The target was the mitochondrial ATP synthase gamma subunit (ATPC) of Arabidopsis thaliana: ISTQVVRNRMKSVKNIQKITKAMKMVAASKLRAVQGRAENSRGLWQPFTALLGDNPSIDVKKSVVVTLSSDKGLCGGINSTVVKVSRALYKLNAGPEKEVQFVIVGEKAKAIMFRDSKNDIVLSVTELNKNPLNYAQVSVLADDILKNVEFDALRIVYNKFHSVVAFLPTVSTVLSPEIIEKESEIGGKLGELDSYEIEGGETKGEILQNLAEFQFSCVMFNAVLENACSEMGARMSAMDSSSRNAGEMLDRLTLTYNRTRQASITTELIEIISGASALEAAK

The starting binder was a nanobody, numbered here sequentially rather than by an antibody scheme: EVQLVESGGGVVQPGRSLRLSCAASGFTFSDYAMHWVRQAPGKGLEWIGNIYYSGSTFYNPSLKSLVTISRDDSTNTLYLQMNSLRAEDTAIYYCARLPKYYSWSGPRLSFDYWGKGTLVTVSS

Co-folded model of the target and the binder:
Amino acid sequence: ISTQVVRNRMKSVKNIQKITKAMKMVAASKLRAVQGRAENSRGLWQPFTALLGDNPSIDVKKSVVVTLSSDKGLCGGINSTVVKVSRALYKLNAGPEKEVQFVIVGEKAKAIMFRDSKNDIVLSVTELNKNPLNYAQVSVLADDILKNVEFDALRIVYNKFHSVVAFLPTVSTVLSPEIIEKESEIGGKLGELDSYEIEGGETKGEILQNLAEFQFSCVMFNAVLENACSEMGARMSAMDSSSRNAGEMLDRLTLTYNRTRQASITTELIEIISGASALEAAK
Amino acid sequence: EVQLVESGGGVVQPGRSLRLSCAASGFTFSDYAMHWVRQAPGKGLEWIGNIYYSGSTFYNPSLKSLVTISRDDSTNTLYLQMNSLRAEDTAIYYCARLPKYYSWSGPRLSFDYWGKGTLVTVSS
Repeated sequence: ISTQVVRNRMKSVKNIQKITKAMKMVAASKLRAVQGRAENSRGLWQPFTALLGDNPSIDVKKSVVVTLSSDKGLCGGINSTVVKVSRALYKLNAGPEKEVQFVIVGEKAKAIMFRDSKNDIVLSVTELNKNPLNYAQVSVLADDILKNVEFDALRIVYNKFHSVVAFLPTVSTVLSPEIIEKESEIGGKLGELDSYEIEGGETKGEILQNLAEFQFSCVMFNAVLENACSEMGARMSAMDSSSRNAGEMLDRLTLTYNRTRQASITTELIEIISGASALEAAK
Repeated sequence: EVQLVESGGGVVQPGRSLRLSCAASGFTFSDYAMHWVRQAPGKGLEWIGNIYYSGSTFYNPSLKSLVTISRDDSTNTLYLQMNSLRAEDTAIYYCARLPKYYSWSGPRLSFDYWGKGTLVTVSS
């Protein structure tokens, strides 16, 4: 092993260390930009869910699983986790006379699920996070989804942000107006809605439709923000680990370089001494 | 080139059934969701329903009991079966293709290719 080979590897490892440190700092900046908004959006839809219900175990004929993932990798297990939960939901809800379809947000879950679930994917969207996220943009995405699927229950799978070292796989369920009406006839939550005066010419069905659509938009907004935070947190952790590993590798290479350099110097000195000895003997 | 060609339109009596076809070419038909849309004289476009490559169908609730959409991926053909036709079903019927995958930074989700349409007239 030559000292030049070791030096070239040291340069490569040092460059990797610099790149991973920069990526960590970018992820940290992006996390701070979105974290407060995610936290503030957590309570936005809770009153509507309390009124309309979200029963995650309800047995329905048509389920749509909305899988939120990232467009870029190097963010730990956030993408594989949502795919695992989405597949579990498929197994729980698929069967005779039951349909499960996927809507996928993000390139990473699409890539994983395309291999074995392609025929169940009805819509896939990438590059959502390329622009700053706001409610208006996410509400347009929600409308795109609603226009392209028929469902009894929408189940949104995402990683709720807990900290830079922890994210919580989460499923939020939004029920169709038809299911909400059927459940209210049995369980009475919508009877609380009947206690309120309804003004204008709108029917109960139109009001339920509007509320369910708003609920979905709000849940999607929070879920997208939460998953973005979890992605950035996981990326910070992954880049920190990679940078530390590069640093440790650089330390080992430095030791190897010093040993190789000493061996080369010793060999050169032996050759000089041997050459000088050969020259004296020839004399 | 992507092409969609509808056929099977014509004059039918009320109460009868009619099956429309849409021949697709220029793309991998089995990868796309396909839609039927109609436009009655003097009115806007009305979405009838769709069928995904999995075979799953979704219908306009006002038409759900009257129509059936199917596809044959071996012949690249989309079908619309209409039953119990009424005078109000008189319209030009179009098949349309919706992109299955889209980028948020690119063109918005909309039908990217349409057929020329086939006229269905329901009259006695």

The site on the target centred on a strand, Leu123 to Thr126, and a helix bearing Asp143, Asp144, Lys147 and Asn148, with Glu213 on another helix. All structures and binding outcomes were computational predictions, not experimental measurements.

Ser103 to Arg with Arg108 to Lys, applied to the starting binder, yielded an equally poor predicted binder. Neither the start nor this CDR3 variant could be placed reliably on the target, so there were no contacts to compare. The start remained the parent sequence, the best so far.

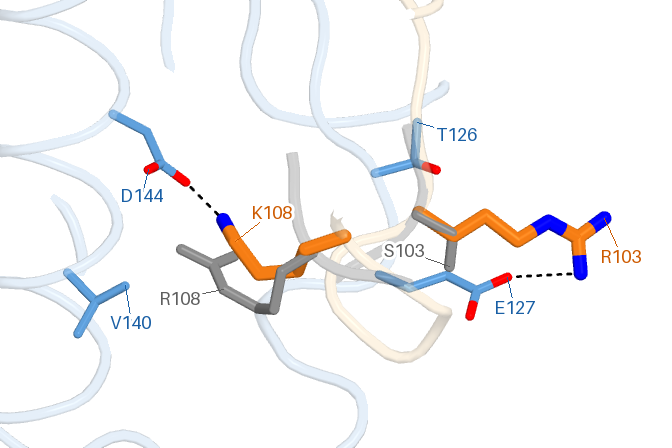
Ser103 to Arg and Arg108 to Lys, with old side chains gray, new ones orange, and target Thr126, Glu127, Val140 and Asp144 blue. These views use one predicted model apiece and draw its polar contacts as dashes; the text follows the consensus of the predictions, so the two can differ.

Bottom line on Pro99 to Gly with Pro107 to Thr: predicted binding stayed just as poor. Replacing prolines generally frees the backbone, but these CDR3 edits produced no dependable binding mode and were dropped.

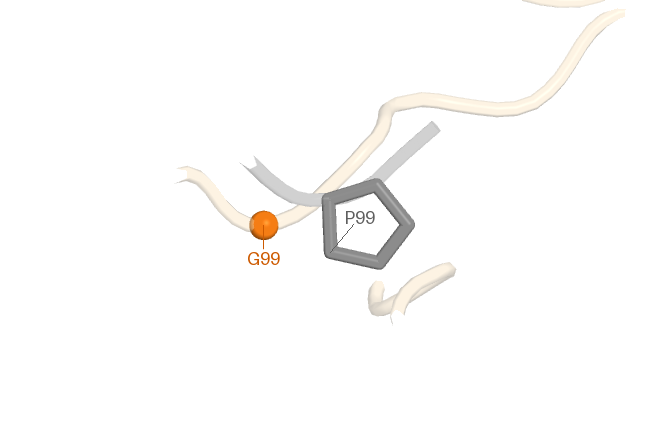
Pro99 to Gly, with no target residue near enough to draw.

For this binder, Phe58 to Lys greatly helped predicted binding. Where the phenylalanine version had no settled position, the new CDR2 lysine formed a salt bridge with target Glu213. A flexible, positive side chain reaching an acidic partner plausibly helped anchor the nanobody. This variant became the parent sequence.

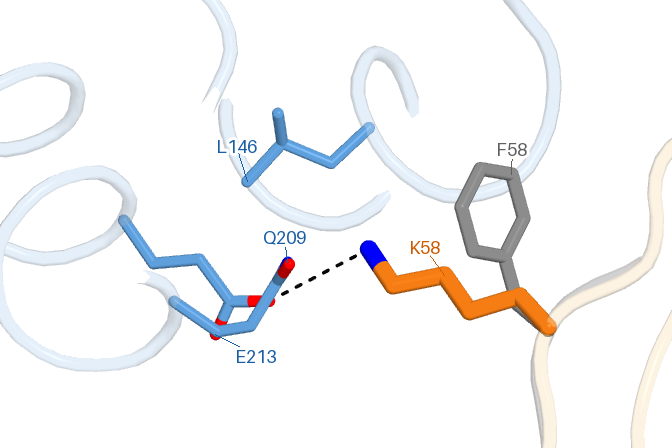
Phe58 to Lys near target Leu146, Gln209 and Glu213, with the old binder laid onto the new pose.

Lys58 to Phe, Pro107 to Lys and Ser110 to Glu yielded a far looser predicted binder. Phe58 rested against target Glu150 instead of bridging to Glu213, and neither new CDR3 charge found a steady partner. Binder His35 and Trp47 lost their hold on the target's Lys147 and Asn148 patch, while binder Arg108 gained salt bridges to Asp143 and Asp144. The interface had apparently shifted, and the edits were discarded.

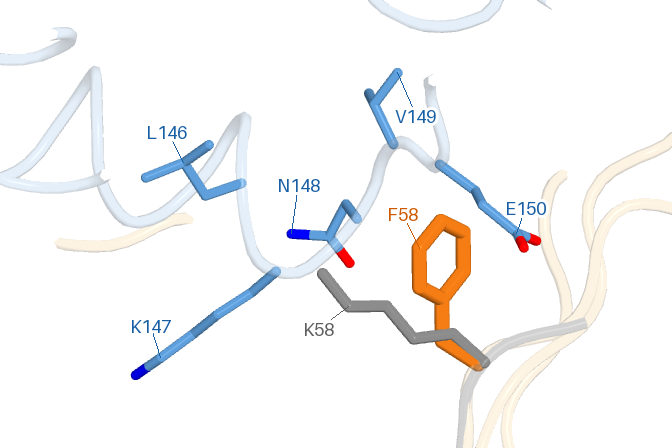
Lys58 to Phe beside target Leu146 through Glu150, with the old binder laid onto the new pose.

Bottom line on Leu98 to Phe with Pro107 to Thr: improved predicted binding. In CDR3, Leu98 had packed only against target Asn148, whereas the larger ring also reached Leu123 and Asp144. Thr107 merely brushed the target, much as proline had, and binder Arg108 gained a salt bridge to Asp143. Fuller packing was a likely explanation, although the phenylalanine was not tested alone. Both edits entered the parent sequence.

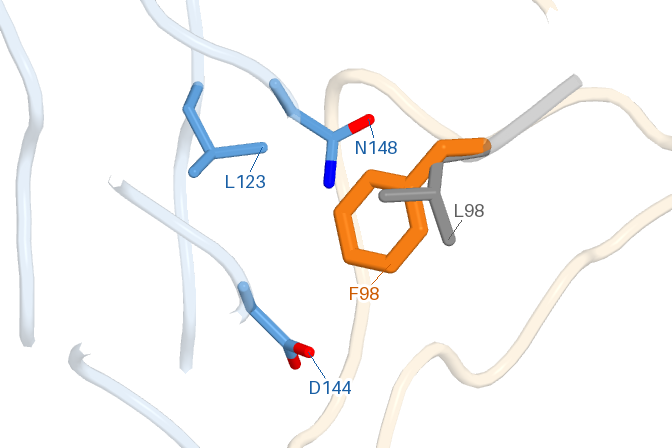
Leu98 to Phe among target Leu123, Asp144 and Asn148.

For this binder, Ser30 to Asp with Ala33 to Thr hindered predicted binding. In CDR1, position 30 stayed clear of the target, and Thr33 only grazed Asn148, as alanine had. Binder His35, Trp47 and Asn50 lost contacts with target Lys147 or Asn148, which may have outweighed new polar contacts from binder Tyr52 and Arg108. The parent sequence stood.

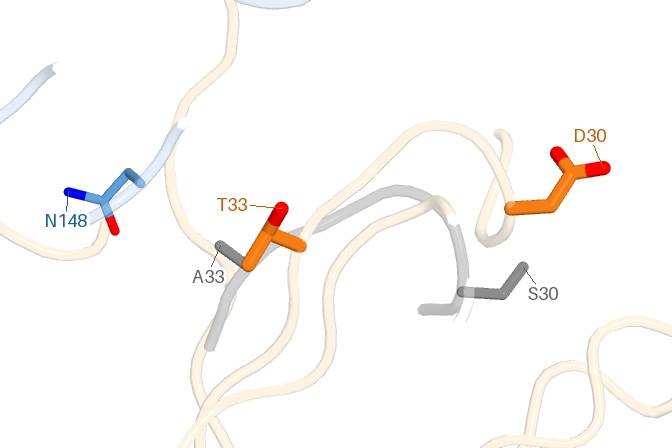
Ala33 to Thr and Ser30 to Asp, with target Asn148.

Ala33 to Ser, Lys58 to Phe and Phe98 to Tyr yielded a much looser binder in the prediction. Ser33 and Tyr98 kept their predecessors' contacts, while Phe58 traded the salt bridge with target Glu213 for packing on Lys147. That lost charge pair was the visible suspect, though a cost from either added hydroxyl could not be excluded. None was kept.

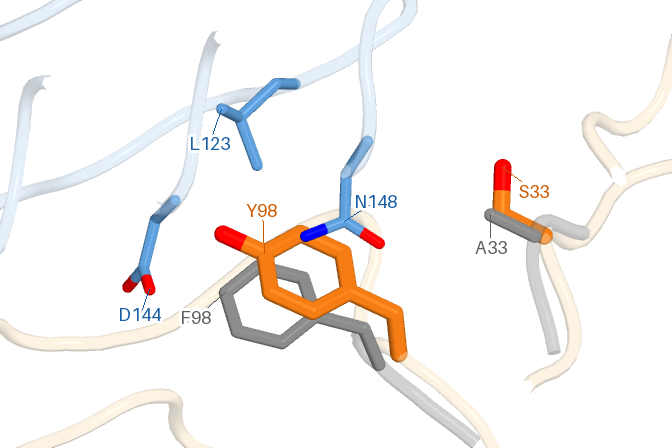
Phe98 to Tyr and Ala33 to Ser near target Leu123, Asp144 and Asn148.

Bottom line on Lys58 to Phe, Phe98 to Val and Pro99 to Thr: far poorer predicted binding. The nanobody no longer had a reliable placement. Removing both the charge that met target Glu213 and the ring that covered Leu123, Asp144 and Asn148 probably contributed, but the edits could not be separated. They were discarded.

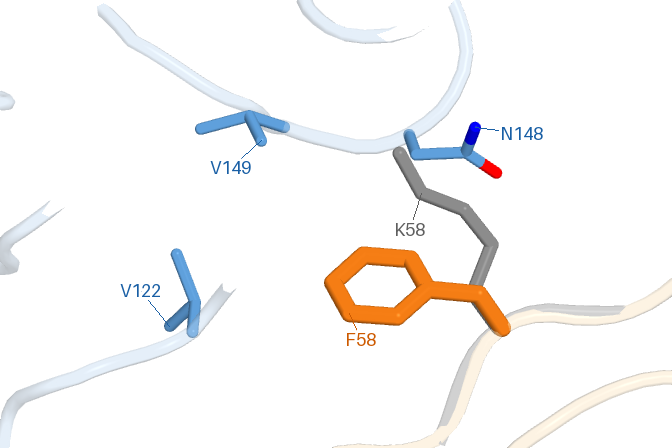
Lys58 to Phe near target Val122, Asn148 and Val149, with the old binder laid onto the new pose.

For this binder, Lys58 to Phe, Phe98 to Leu and Ser105 to Pro severely hindered predicted binding. Positions 58 and 98 were back to their starting residues, and the placement was again uncertain. Binder Ser105 had made no lasting contact, though proline there might have distorted CDR3. The parent sequence was retained.

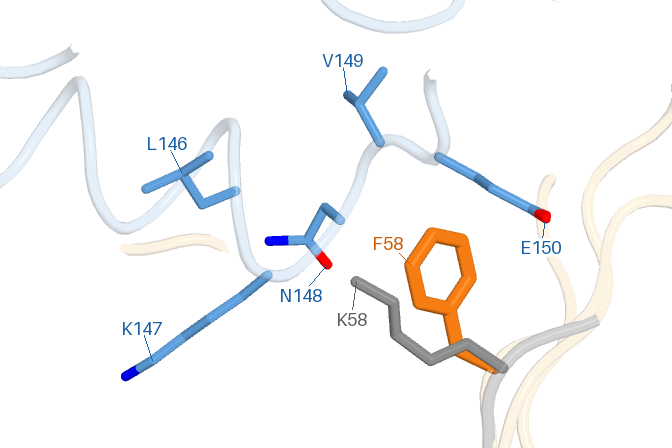
Lys58 to Phe near target Leu146 through Glu150, with the old binder laid onto the new pose.

Ser30 to Asp, Ala33 to Thr, Tyr53 to Arg and Leu109 to Glu yielded a slightly tighter predicted binder. Leu109 had packed on target Asp144 and Lys147, with a backbone hydrogen bond to the former. Glu109 instead formed a salt bridge with Lys147, albeit near the like-charged Asp143. Thr33 now packed on target Asn148 and hydrogen-bonded to its backbone, while Asp30 stayed out of contact.

Losses may have kept the gain small: Arg53 gave up the tyrosine's hydrogen bond and packing with target Gln101, and binder Lys100 and Arg108 lost contacts with Val122 and Asp143, respectively. The same CDR1 pair had hurt on its own, so its contacts evidently depended on the accompanying edits. All four entered the parent sequence.

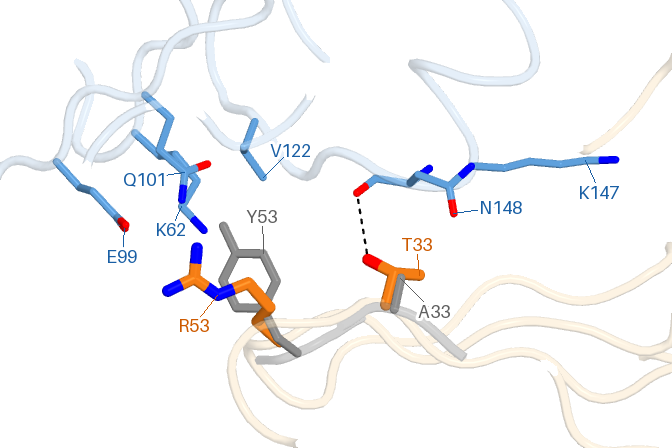
Tyr53 to Arg and Ala33 to Thr, with target Gln101, Val122, Lys147 and Asn148.

Bottom line on Tyr52 to Val with Lys58 to Tyr: poorer predicted binding. In CDR2, Tyr52 had lain across target Lys147 through Glu150 and hydrogen-bonded to the Leu146 backbone; the short valine reached only Asn148. Lys58, which by now also bonded to that backbone rather than Glu213, gave way to a ring packing on Lys147. The reduced coverage at position 52 was a plausible cause, and neither edit was kept.

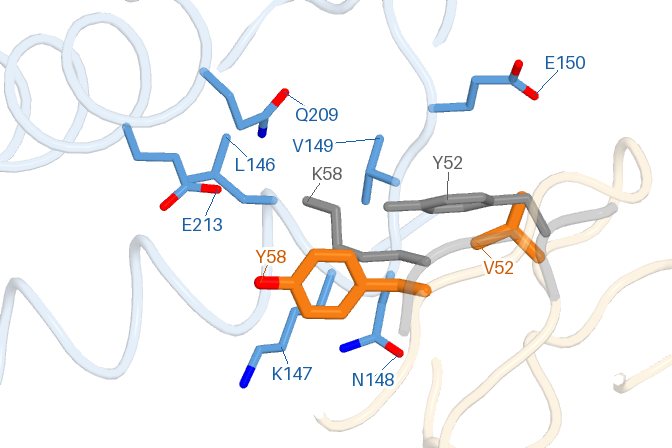
Tyr52 to Val and Lys58 to Tyr beside target Leu146 through Glu150, Gln209 and Glu213.

For this binder, Asp30 to Ser, Arg53 to Tyr and Lys58 to Phe were together predicted to be about binding-neutral. Tyr53 recovered its hydrogen bond and packing with target Gln101, and Ser30 remained uninvolved. Phe58 exchanged the bond to target Leu146 for packing on Lys147 and Gln209. These trades seemed to balance, and the parent sequence stood.

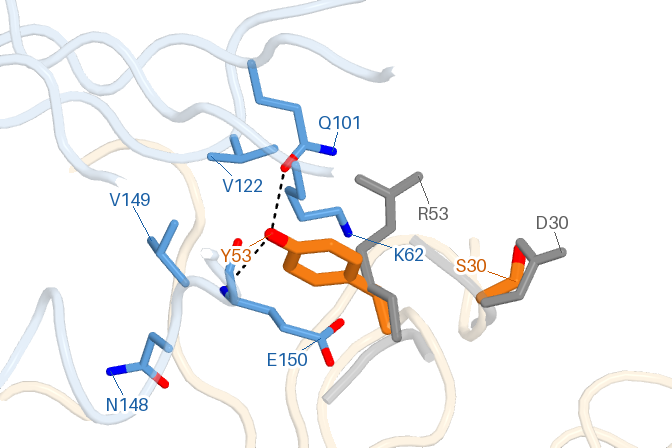
Arg53 to Tyr and Asp30 to Ser, with target Gln101, Val122 and Asn148 through Glu150.

Asp30 to Ser, Arg53 to His and Lys58 to Phe yielded a slightly looser predicted binder. This variant differed from the previous one only at position 53, where histidine just skimmed target Gln101. The smaller ring probably could not match tyrosine's reach. The edits were dropped.

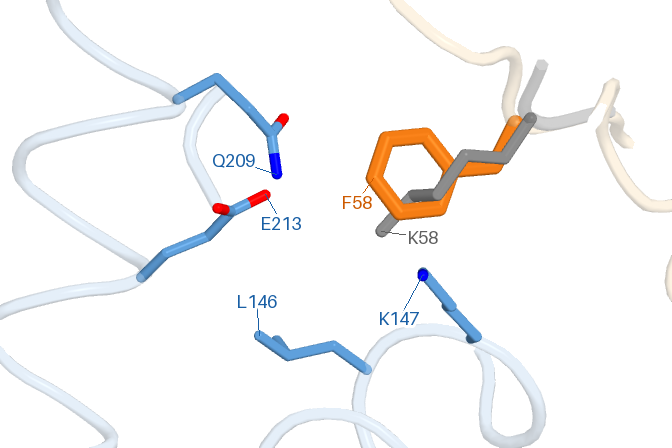
Lys58 to Phe with target Leu146, Lys147, Gln209 and Glu213.

Bottom line on Lys58 to Phe alone: predicted binding was essentially unaffected. Packing on target Lys147 replaced the hydrogen bond to Leu146. The lysine that mattered so much early on had become dispensable, perhaps because contacts gained since then held the binder in place. The parent sequence kept it.

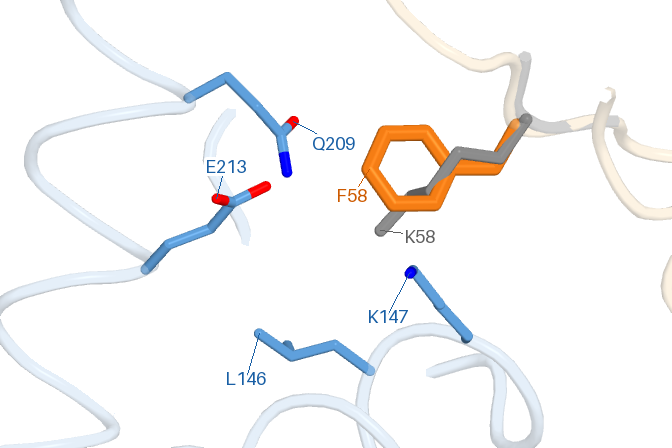
Lys58 to Phe beside target Leu146, Lys147, Gln209 and Glu213.

For this binder, Arg53 to Ser, Tyr102 to Val and Arg108 to Gln hindered predicted binding. In CDR3, Val102 preserved the backbone hydrogen bonds with target Ser124 and Thr126 but lost the tyrosine's packing on Leu123 and Val125 and its hydrogen bond to Asp144. Ser53 and Gln108 made no stable contact. Any relief from removing Arg108's charge near target Lys147 apparently failed to compensate, and the edits were discarded.

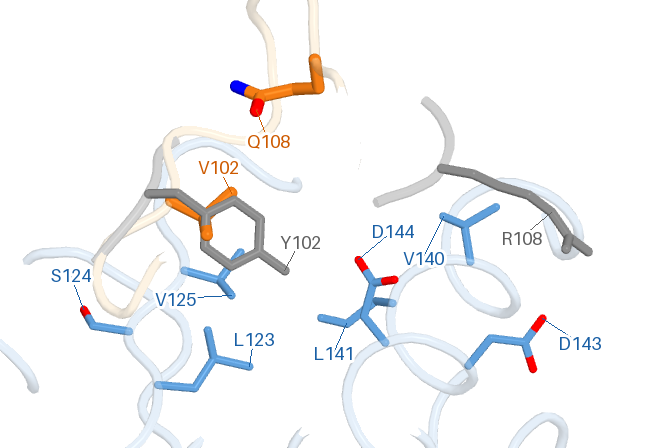
Tyr102 to Val and Arg108 to Gln near target Leu123 through Val125, Val140, Asp143 and Asp144.

The best design, predicted to bind far better than the start and with a confidently modelled interface, carried Asp30, Thr33, Arg53, Lys58, Phe98, Thr107 and Glu109: EVQLVESGGGVVQPGRSLRLSCAASGFTFDDYTMHWVRQAPGKGLEWIGNIYRSGSTKYNPSLKSLVTISRDDSTNTLYLQMNSLRAEDTAIYYCARFPKYYSWSGTRESFDYWGKGTLVTVSS

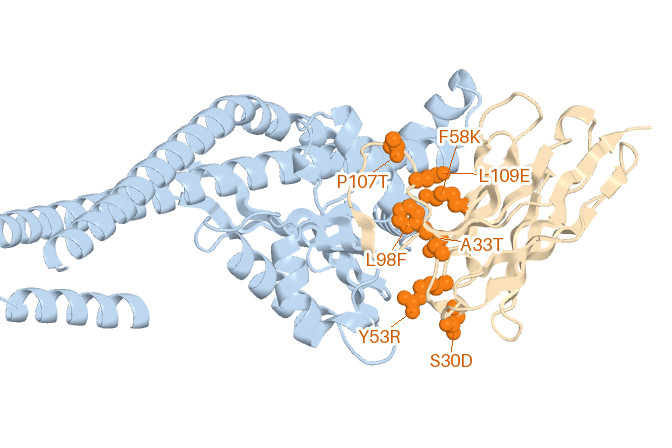
The final complex, with the target pale blue, the binder pale orange and side chains that differ from the start as orange spheres.

The predictions favored a binder whose CDR3 backbone, at Lys100, Tyr102 and Trp104, paired with the target strand at Ser124 and Thr126. Aromatic side chains covered the surrounding surface: binder Phe98 and Tyr102 between strand and helix, and Tyr52 across target Lys147 through Glu150. Binder Tyr101 on Phe114 and Trp104 on the patch around Val125 and Leu141 added packing, though neither was edited.

Around target Lys147 and Asn148, the favored design offered hydrogen-bonding side chains at binder positions 33, 35 and 50, packing from framework Trp47 and an acid at 109, while binder Ser54 and Ser56 bonded to Glu150. Lysine at 58 was strongly preferred while the interface was undeveloped, but phenylalanine served about as well later. The predictions argued against combinations that shrank the aromatics at 52, 98 or 102, or that loosened the hold on target Lys147 and Asn148, even when new salt bridges appeared elsewhere.